The target was cytochrome b-c1 complex subunit 7 from Viridiplantae.

Target sequence: MALSAFTRWLTDPSRNWFARQHCKTVSRRLKNYGLRYDDLYDPMYDLDIKEALARLPRGIVDARNQRLKRAMDLSMKHEYLSKDLQAKQTPFRSYLQDMLALVKKERAEREALGALPLYQRTIP

Starting nanobody, numbered sequentially along the chain: EVQLVESGGGLVQPGGSLRLSCAASGRGYFILFMAWYRQAPGKGRELVAGIFDNGNTKYADSVKGRFTISRDNAKNTLYLQMNSLRPEDTAVYYCVALAYRLNSSGNIVSGGRLYWGQGTLVTVSS

The two are predicted to dock like this:
Amino acid sequence: MALSAFTRWLTDPSRNWFARQHCKTVSRRLKNYGLRYDDLYDPMYDLDIKEALARLPRGIVDARNQRLKRAMDLSMKHEYLSKDLQAKQTPFRSYLQDMLALVKKERAEREALGALPLYQRTIP
Amino acid sequence: EVQLVESGGGLVQPGGSLRLSCAASGRGYFILFMAWYRQAPGKGRELVAGIFDNGNTKYADSVKGRFTISRDNAKNTLYLQMNSLRPEDTAVYYCVALAYRLNSSGNIVSGGRLYWGQGTLVTVSS
């Protein structure tokens, strides 16, 4: 299972019982700091994440960065997001998974083409 | 990172019992879900039973009523009590954990990852 497909399966509570239980359990921890699940993917340690974030619209990346800055501030103060704001959070609303899947598919295709014999490299 | 070590496998006669254990180690992790998967020769891995940190469980239909999963959160240890064993239960049993890394404030700082043990062989044969 591709990593992006696994994450999409894991974070969609409508798909199955396991994903529903996972989302229920993780949701409270994410809401405490106003985070989304996709915010947890770190571009410093994964080039596919770095590329996916570079391709996303700037507004989406800016909103991600604002959530991360807020979560860091709350964590340093040993505080949670207010309960009113926690209620408004959508921790499993995805913004990264489609682009990440595309990036991984393109990398796999490049690797497969690099393995083909030279006589098969002509483009139709 | 989370390390998982299984024990308790062995040879047992049909109708017998075994208790599998899986010790989880690793600091700075929240282990949300643990499970036993099994793989019989020539077959894919299948879920046997799983348990969330809050105690919610799921069992494969083929083991309901015969197997009991449990978890000691204080010891980070997963158990599988296997009763009324049948030859078709013969497989390598794997411990699996879904875990999240935490910072010092208890905030999740990475996406969930699956960690696998090396497996323990259960053979049910007369």

All structures were computed, and every judgement of binding came from a prediction rather than a measurement.

## Mutant 1: positions 32 and 58

Replacements of L to D at position 32 and K to H at position 58 were predicted to weaken binding. In the starting binder, L32 lay against target H22 and T25, and K58 against target W17. The mutant could not be placed reliably, leaving the cause unresolved.

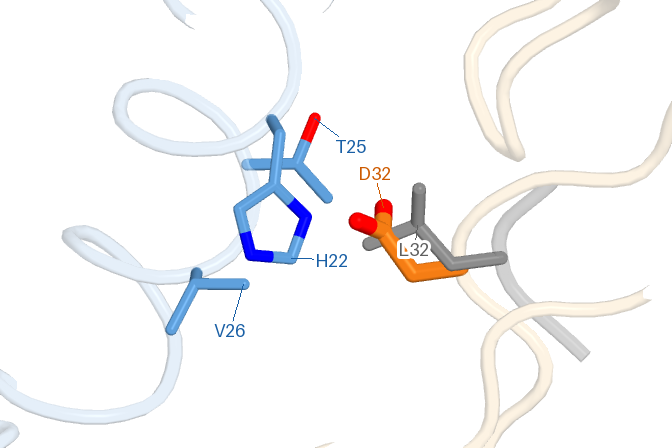
L to D at position 32 is shown with the old side chain gray, the new one orange and target H22, T25 and V26 blue. Each close-up shows one of several predicted models, with close polar atoms joined by dashes; some don't hold up in repeat predictions, and the text doesn't count them.

## Mutant 2: position 111

With G to P at position 111, the modelled complex appeared more stable, and this mutant became the incumbent. The CDR3 glycine had only grazed target Y37 and L40, whereas proline rested on both and reached Y41. Its ring probably supplied nonpolar surface for this patch and may have stiffened the loop.

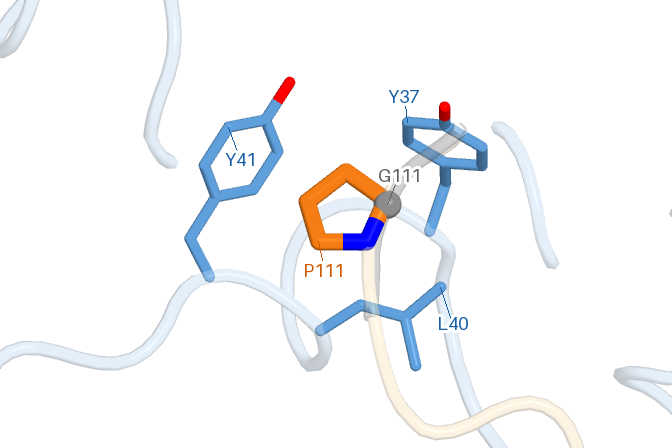
G to P at position 111 is shown beside target Y37, L40 and Y41.

## Mutant 3: position 58

A binder with K to H at position 58 was predicted to perform like the incumbent and was not retained. Histidine kept the contact with target W17 and added a hydrogen bond to it. Binder F33 and L47 also met W17, but lost contacts with target H22 and L10 may have offset these gains.

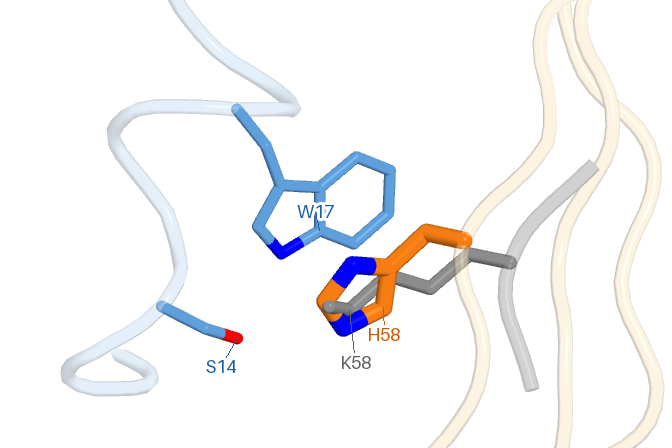
K to H at position 58 is shown beside target S14 and W17.

## Mutant 4: positions 30 and 58

For F to W at position 30 with K to H at position 58, the computed verdict was an improved binder, and both were carried forward. The larger CDR1 ring still covered target T25 and R29 and now reached V26, while binder H58 again bonded to target W17. Since histidine alone had made little difference, tryptophan was the likelier source of the gain.

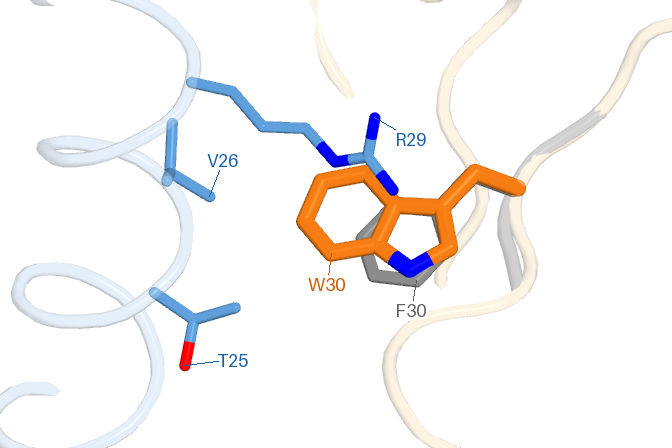
F to W at position 30 is shown beside target T25, V26 and R29.

## Mutant 5: positions 33 and 100

When F to H at position 33 and Y to V at position 100 were introduced, predicted binding fell sharply. Binder F33 had touched target W17 and F18, while Y100 had touched target V26 and hydrogen-bonded to H22 and Y37. Valine lacks that reach and hydroxyl, but no dependable complex emerged to test this explanation.

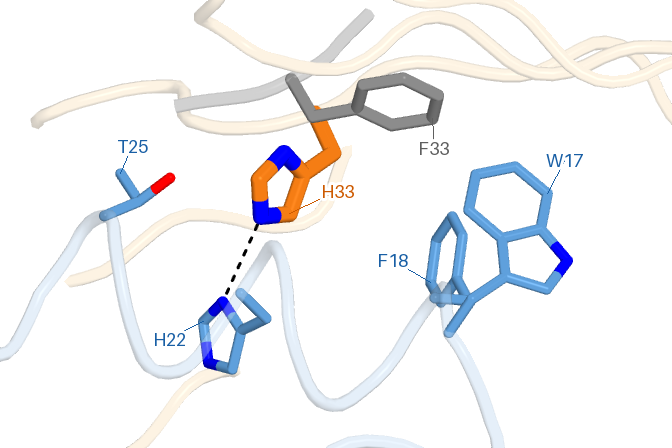
F to H at position 33 is shown beside target W17, F18, H22 and T25.

## Mutant 6: positions 30 and 100

Combining W to F at position 30 with Y to Q at position 100 was predicted to weaken binding greatly. The mutant's placement was uncertain. Glutamine can form hydrogen bonds, but it may have been a poor substitute for the ring lying against target H22, V26 and Y37, and the tryptophan was lost as well.

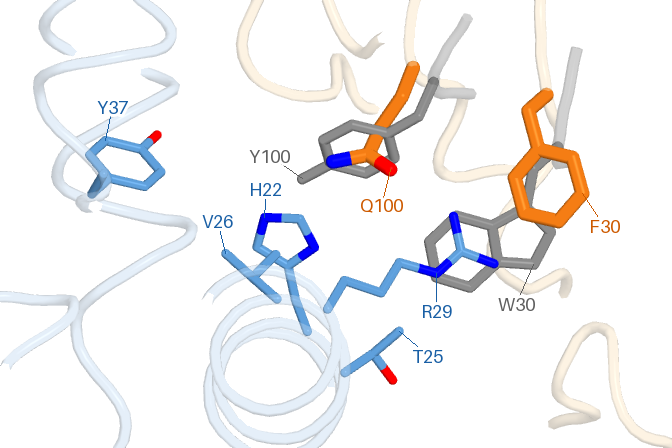
Y to Q at position 100 and W to F at position 30 are shown beside target H22, T25, V26, R29 and Y37.

## Mutant 7: positions 30 and 58

Carrying W to F at position 30 and H to F at position 58, the modelled complex appeared less stable than the incumbent. Binder F30 fell short of target V26, and binder F58 touched target W17 without a hydrogen bond. Either loss could have contributed.

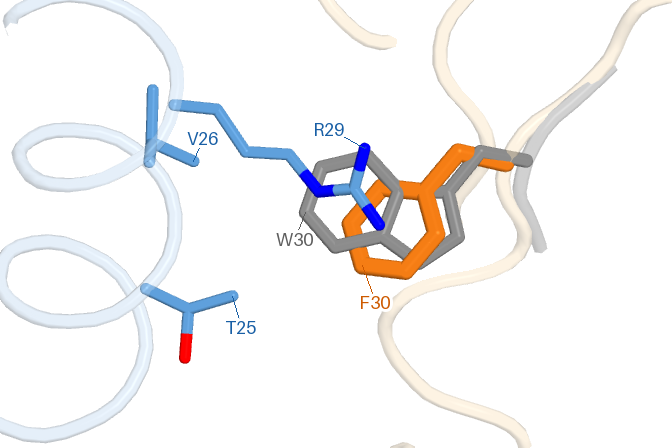
W to F at position 30 is shown beside target T25, V26 and R29.

## Mutant 8: position 30

With W to K at position 30, the binder was predicted to underperform the incumbent by a wide margin. No convincing arrangement was found. Lysine removed the broad ring covering target T25, V26 and R29, and its positive charge may have been unwelcome near that arginine.

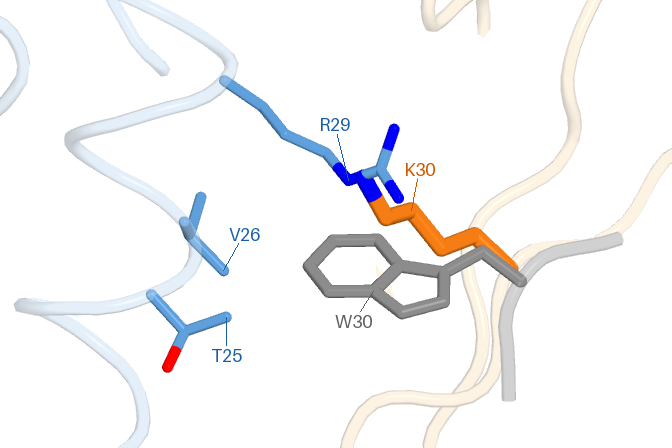
W to K at position 30, laid onto the earlier design's pose, is shown beside target T25, V26 and R29.

## Mutant 9: positions 33 and 110

For F to S at position 33 with S to R at position 110, the prediction was an impaired binder. Binder S33 lost target W17 and scarcely reached F18, and hydrogen bonds from binder N56 and H58 to target Q21 and W17 disappeared. Position 110 only brushed target L40 either way, which pointed to position 33 without isolating it.

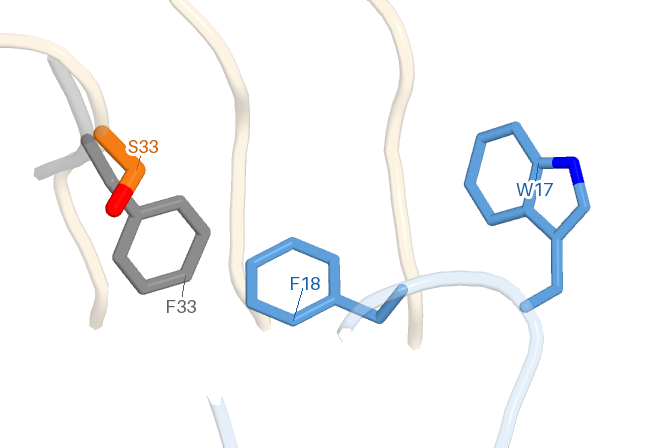
F to S at position 33 is shown beside target W17 and F18.

## Mutant 10: positions 30 and 111

When W to F at position 30 and P to D at position 111 entered the incumbent, computed binding was much weakened. Contacts with target V26 and L40 were lost, as was the bond from binder G106 to target R29. A carboxylate probably suited the largely nonpolar patch poorly, and a new bond from binder Y37 to target W9 did not compensate.

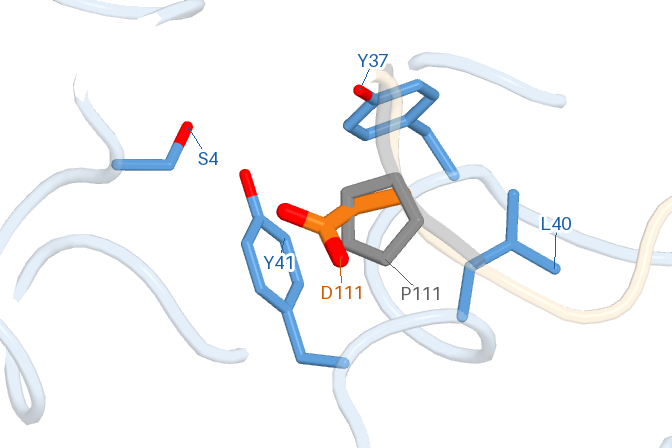
P to D at position 111 is shown beside target Y37, L40 and Y41.

## Mutant 11: positions 33 and 105

Replacements of F to A at position 33 and S to A at position 105 lowered predicted affinity. Binder A33 gave up most of the contact with target W17 and F18. Binder A105 kept its backbone bond to target Y33 but, lacking a hydroxyl, lost the bonds to S75 and H78. The two effects could not be separated.

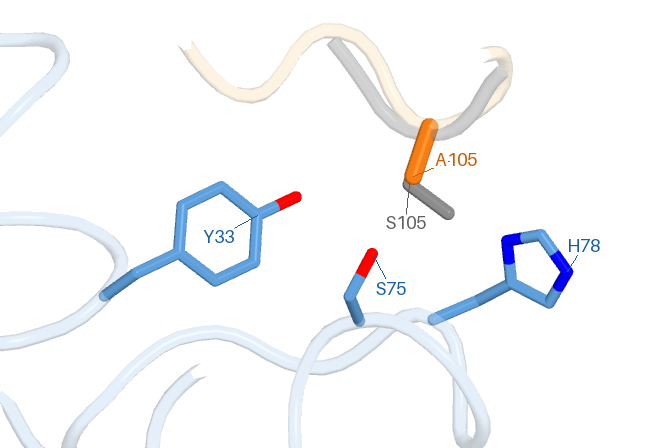
S to A at position 105 is shown beside target Y33, S75 and H78.

## Mutant 12: positions 52 and 106

Bearing F to T at position 52 and G to V at position 106, the modelled complex appeared far less stable. In CDR2, threonine retained target W17 and Q21 but lost F18 and H22, suggesting that the ring's breadth mattered. Binder V106 preserved the backbone bond to target R29, although it may have strained the loop.

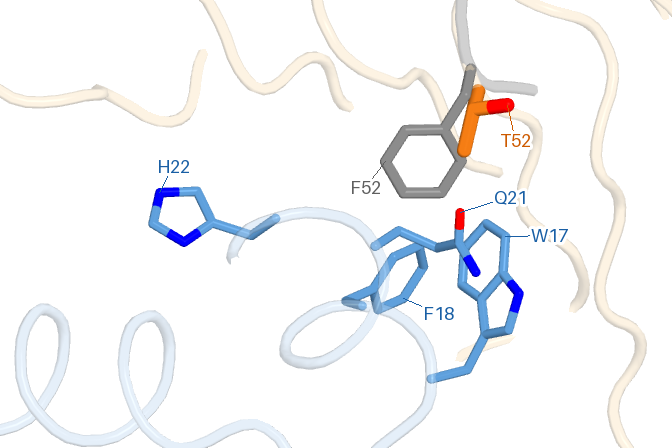
F to T at position 52 is shown beside target W17, F18, Q21 and H22.

## Mutant 13: positions 33 and 100

The binder with F to I at position 33 and Y to W at position 100 fell far behind the incumbent in predicted binding. It yielded no trustworthy contacts. Tryptophan may have fitted poorly between target H22 and Y37 despite being aromatic, but isoleucine could also have been responsible.

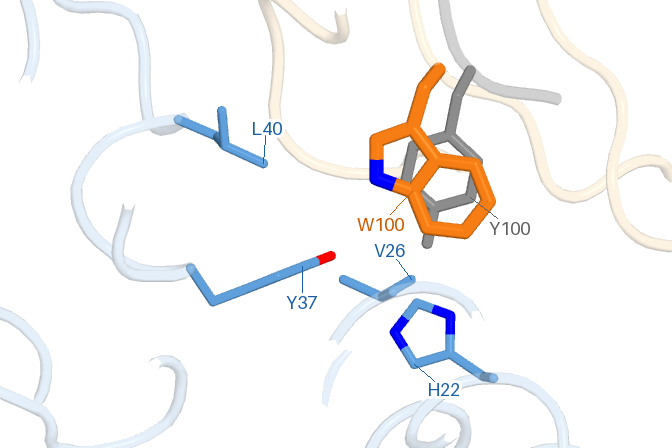
Y to W at position 100 is shown beside target H22, V26, Y37 and L40.

## Mutant 14: positions 106 and 112

For G to A at position 106 with G to L at position 112, the computed verdict was a severely impaired binder. These glycines had made backbone hydrogen bonds to target R29 and Y37, respectively. Side chains may have crowded the interface or distorted CDR3, though the model was too uncertain to show this.

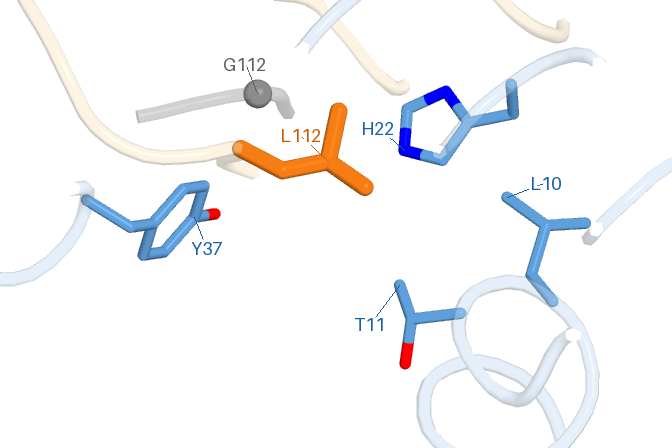
G to L at position 112 is shown beside target L10, T11, H22 and Y37.

## Mutant 15: position 30

When W to T at position 30 was introduced, predicted binding dropped steeply. Threonine lost target T25 and V26 and hardly met R29, while binder S105 and G106 lost hydrogen bonds. As both charged and neutral replacements had fared badly, the large aromatic surface itself seemed important.

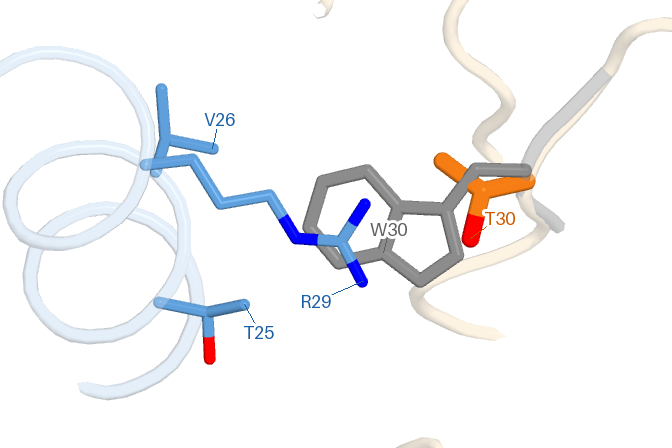
W to T at position 30 is shown beside target T25, V26 and R29.

## Mutant 16: positions 33 and 107

Together, F to D at position 33 and N to L at position 107 were predicted to strengthen binding, and both joined the incumbent. Aspartate left target W17 but kept F18 and hydrogen-bonded to H22, a bond that neither serine nor alanine had made. Leucine extended from target Y33 to A71 and S75, plausibly burying more nonpolar surface. The pair apparently outweighed the loss of bonds from binder H58 and Y100 to target W17 and Y37, but neither replacement was tested alone.

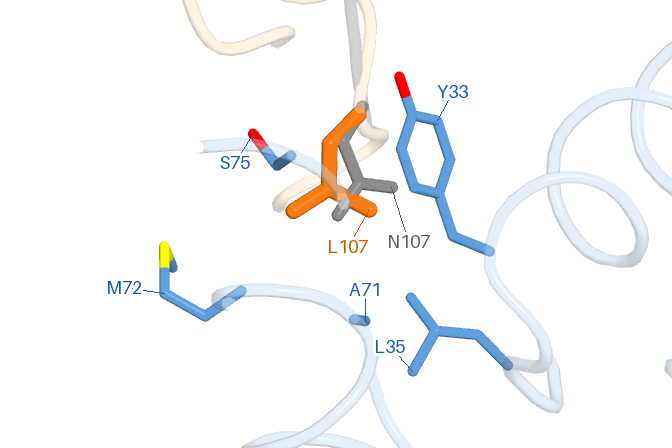
N to L at position 107 is shown beside target Y33, L35, A71, M72 and S75.

## Mutant 17: positions 100 and 110

With Y to L at position 100 and S to G at position 110, the computed complex appeared much less stable. No reliable binding mode emerged. Leucine could not reproduce the tyrosine's hydrogen bond to target H22, and glycine, at a position only marginally touching target L40, may have loosened the loop.

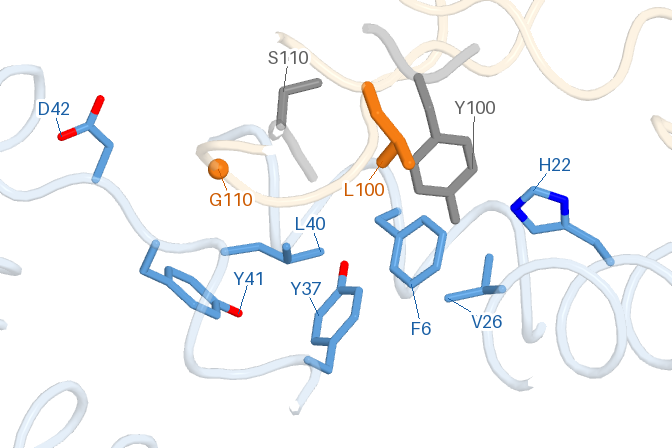
Y to L at position 100 and S to G at position 110 are shown beside target H22, V26, Y37 and L40.

## Mutant 18: positions 32 and 98

With L to P at position 32 and L to V at position 98, the binder was predicted to outperform the incumbent and succeeded it. Proline kept target T25 but released H22, while valine kept target H22 and exchanged L10 for F6, W9 and F18. The binder shifted, bringing its D33 into a hydrogen bond with target T25 and its A35 against F18, although its Y100 left target Y37. The smaller side chains may jointly have allowed a better fit.

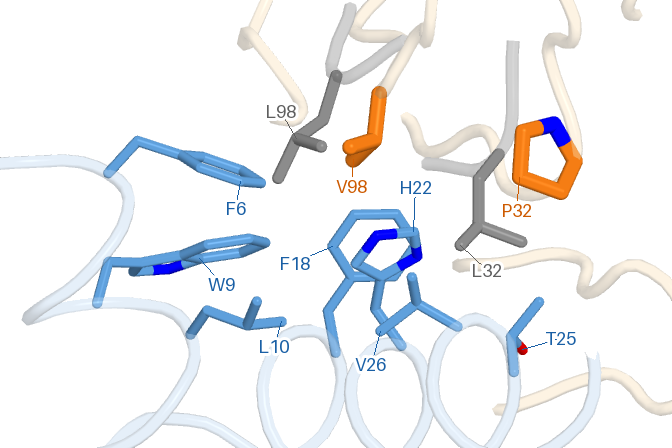
L to V at position 98 and L to P at position 32 are shown beside target F6, W9, F18, H22 and T25.

## The resulting interface

Mutant 18 was the best design overall, with predicted binding far better than at the start. It had acquired W30, P32, D33, H58, V98, L107 and P111.

Final sequence: EVQLVESGGGLVQPGGSLRLSCAASGRGYWIPDMAWYRQAPGKGRELVAGIFDNGNTHYADSVKGRFTISRDNAKNTLYLQMNSLRPEDTAVYYCVAVAYRLNSSGLIVSPGRLYWGQGTLVTVSS

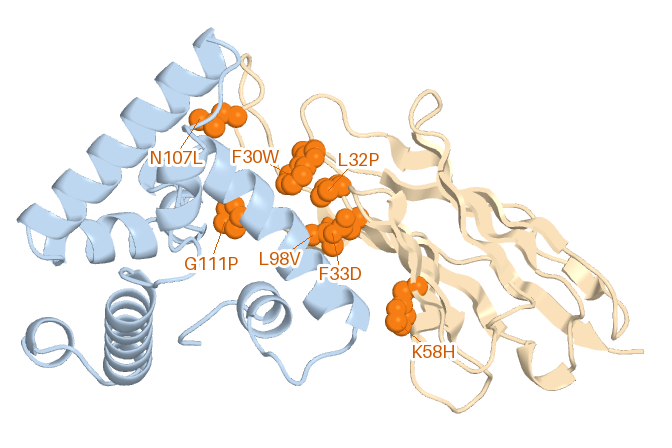
The final complex is shown with the target pale blue, the binder pale orange and side chains that differ from the start as orange spheres.

The predictions most clearly favored a large aromatic side chain at binder position 30, over target T25 and R29, and proline at 111, against target Y37, L40 and Y41. Support for other choices came in pairs. A hydrogen-bond acceptor at 33, facing target H22, was favored together with leucine at 107, beside target Y33 and A71. Compact nonpolar residues at 32 and 98 were likewise favored together.

Less directly, the predictions favored keeping binder Y100 against target H22 and V26, F52 over target W17, F18 and Q21, a hydroxyl at 105 near target S75, and glycines at 106 and 112. Position 58 accepted lysine or histidine. They disfavored lysine or threonine at 30 and, within paired replacements, aspartate at 32 or 111, serine or alanine at 33, and every alternative tried for Y100.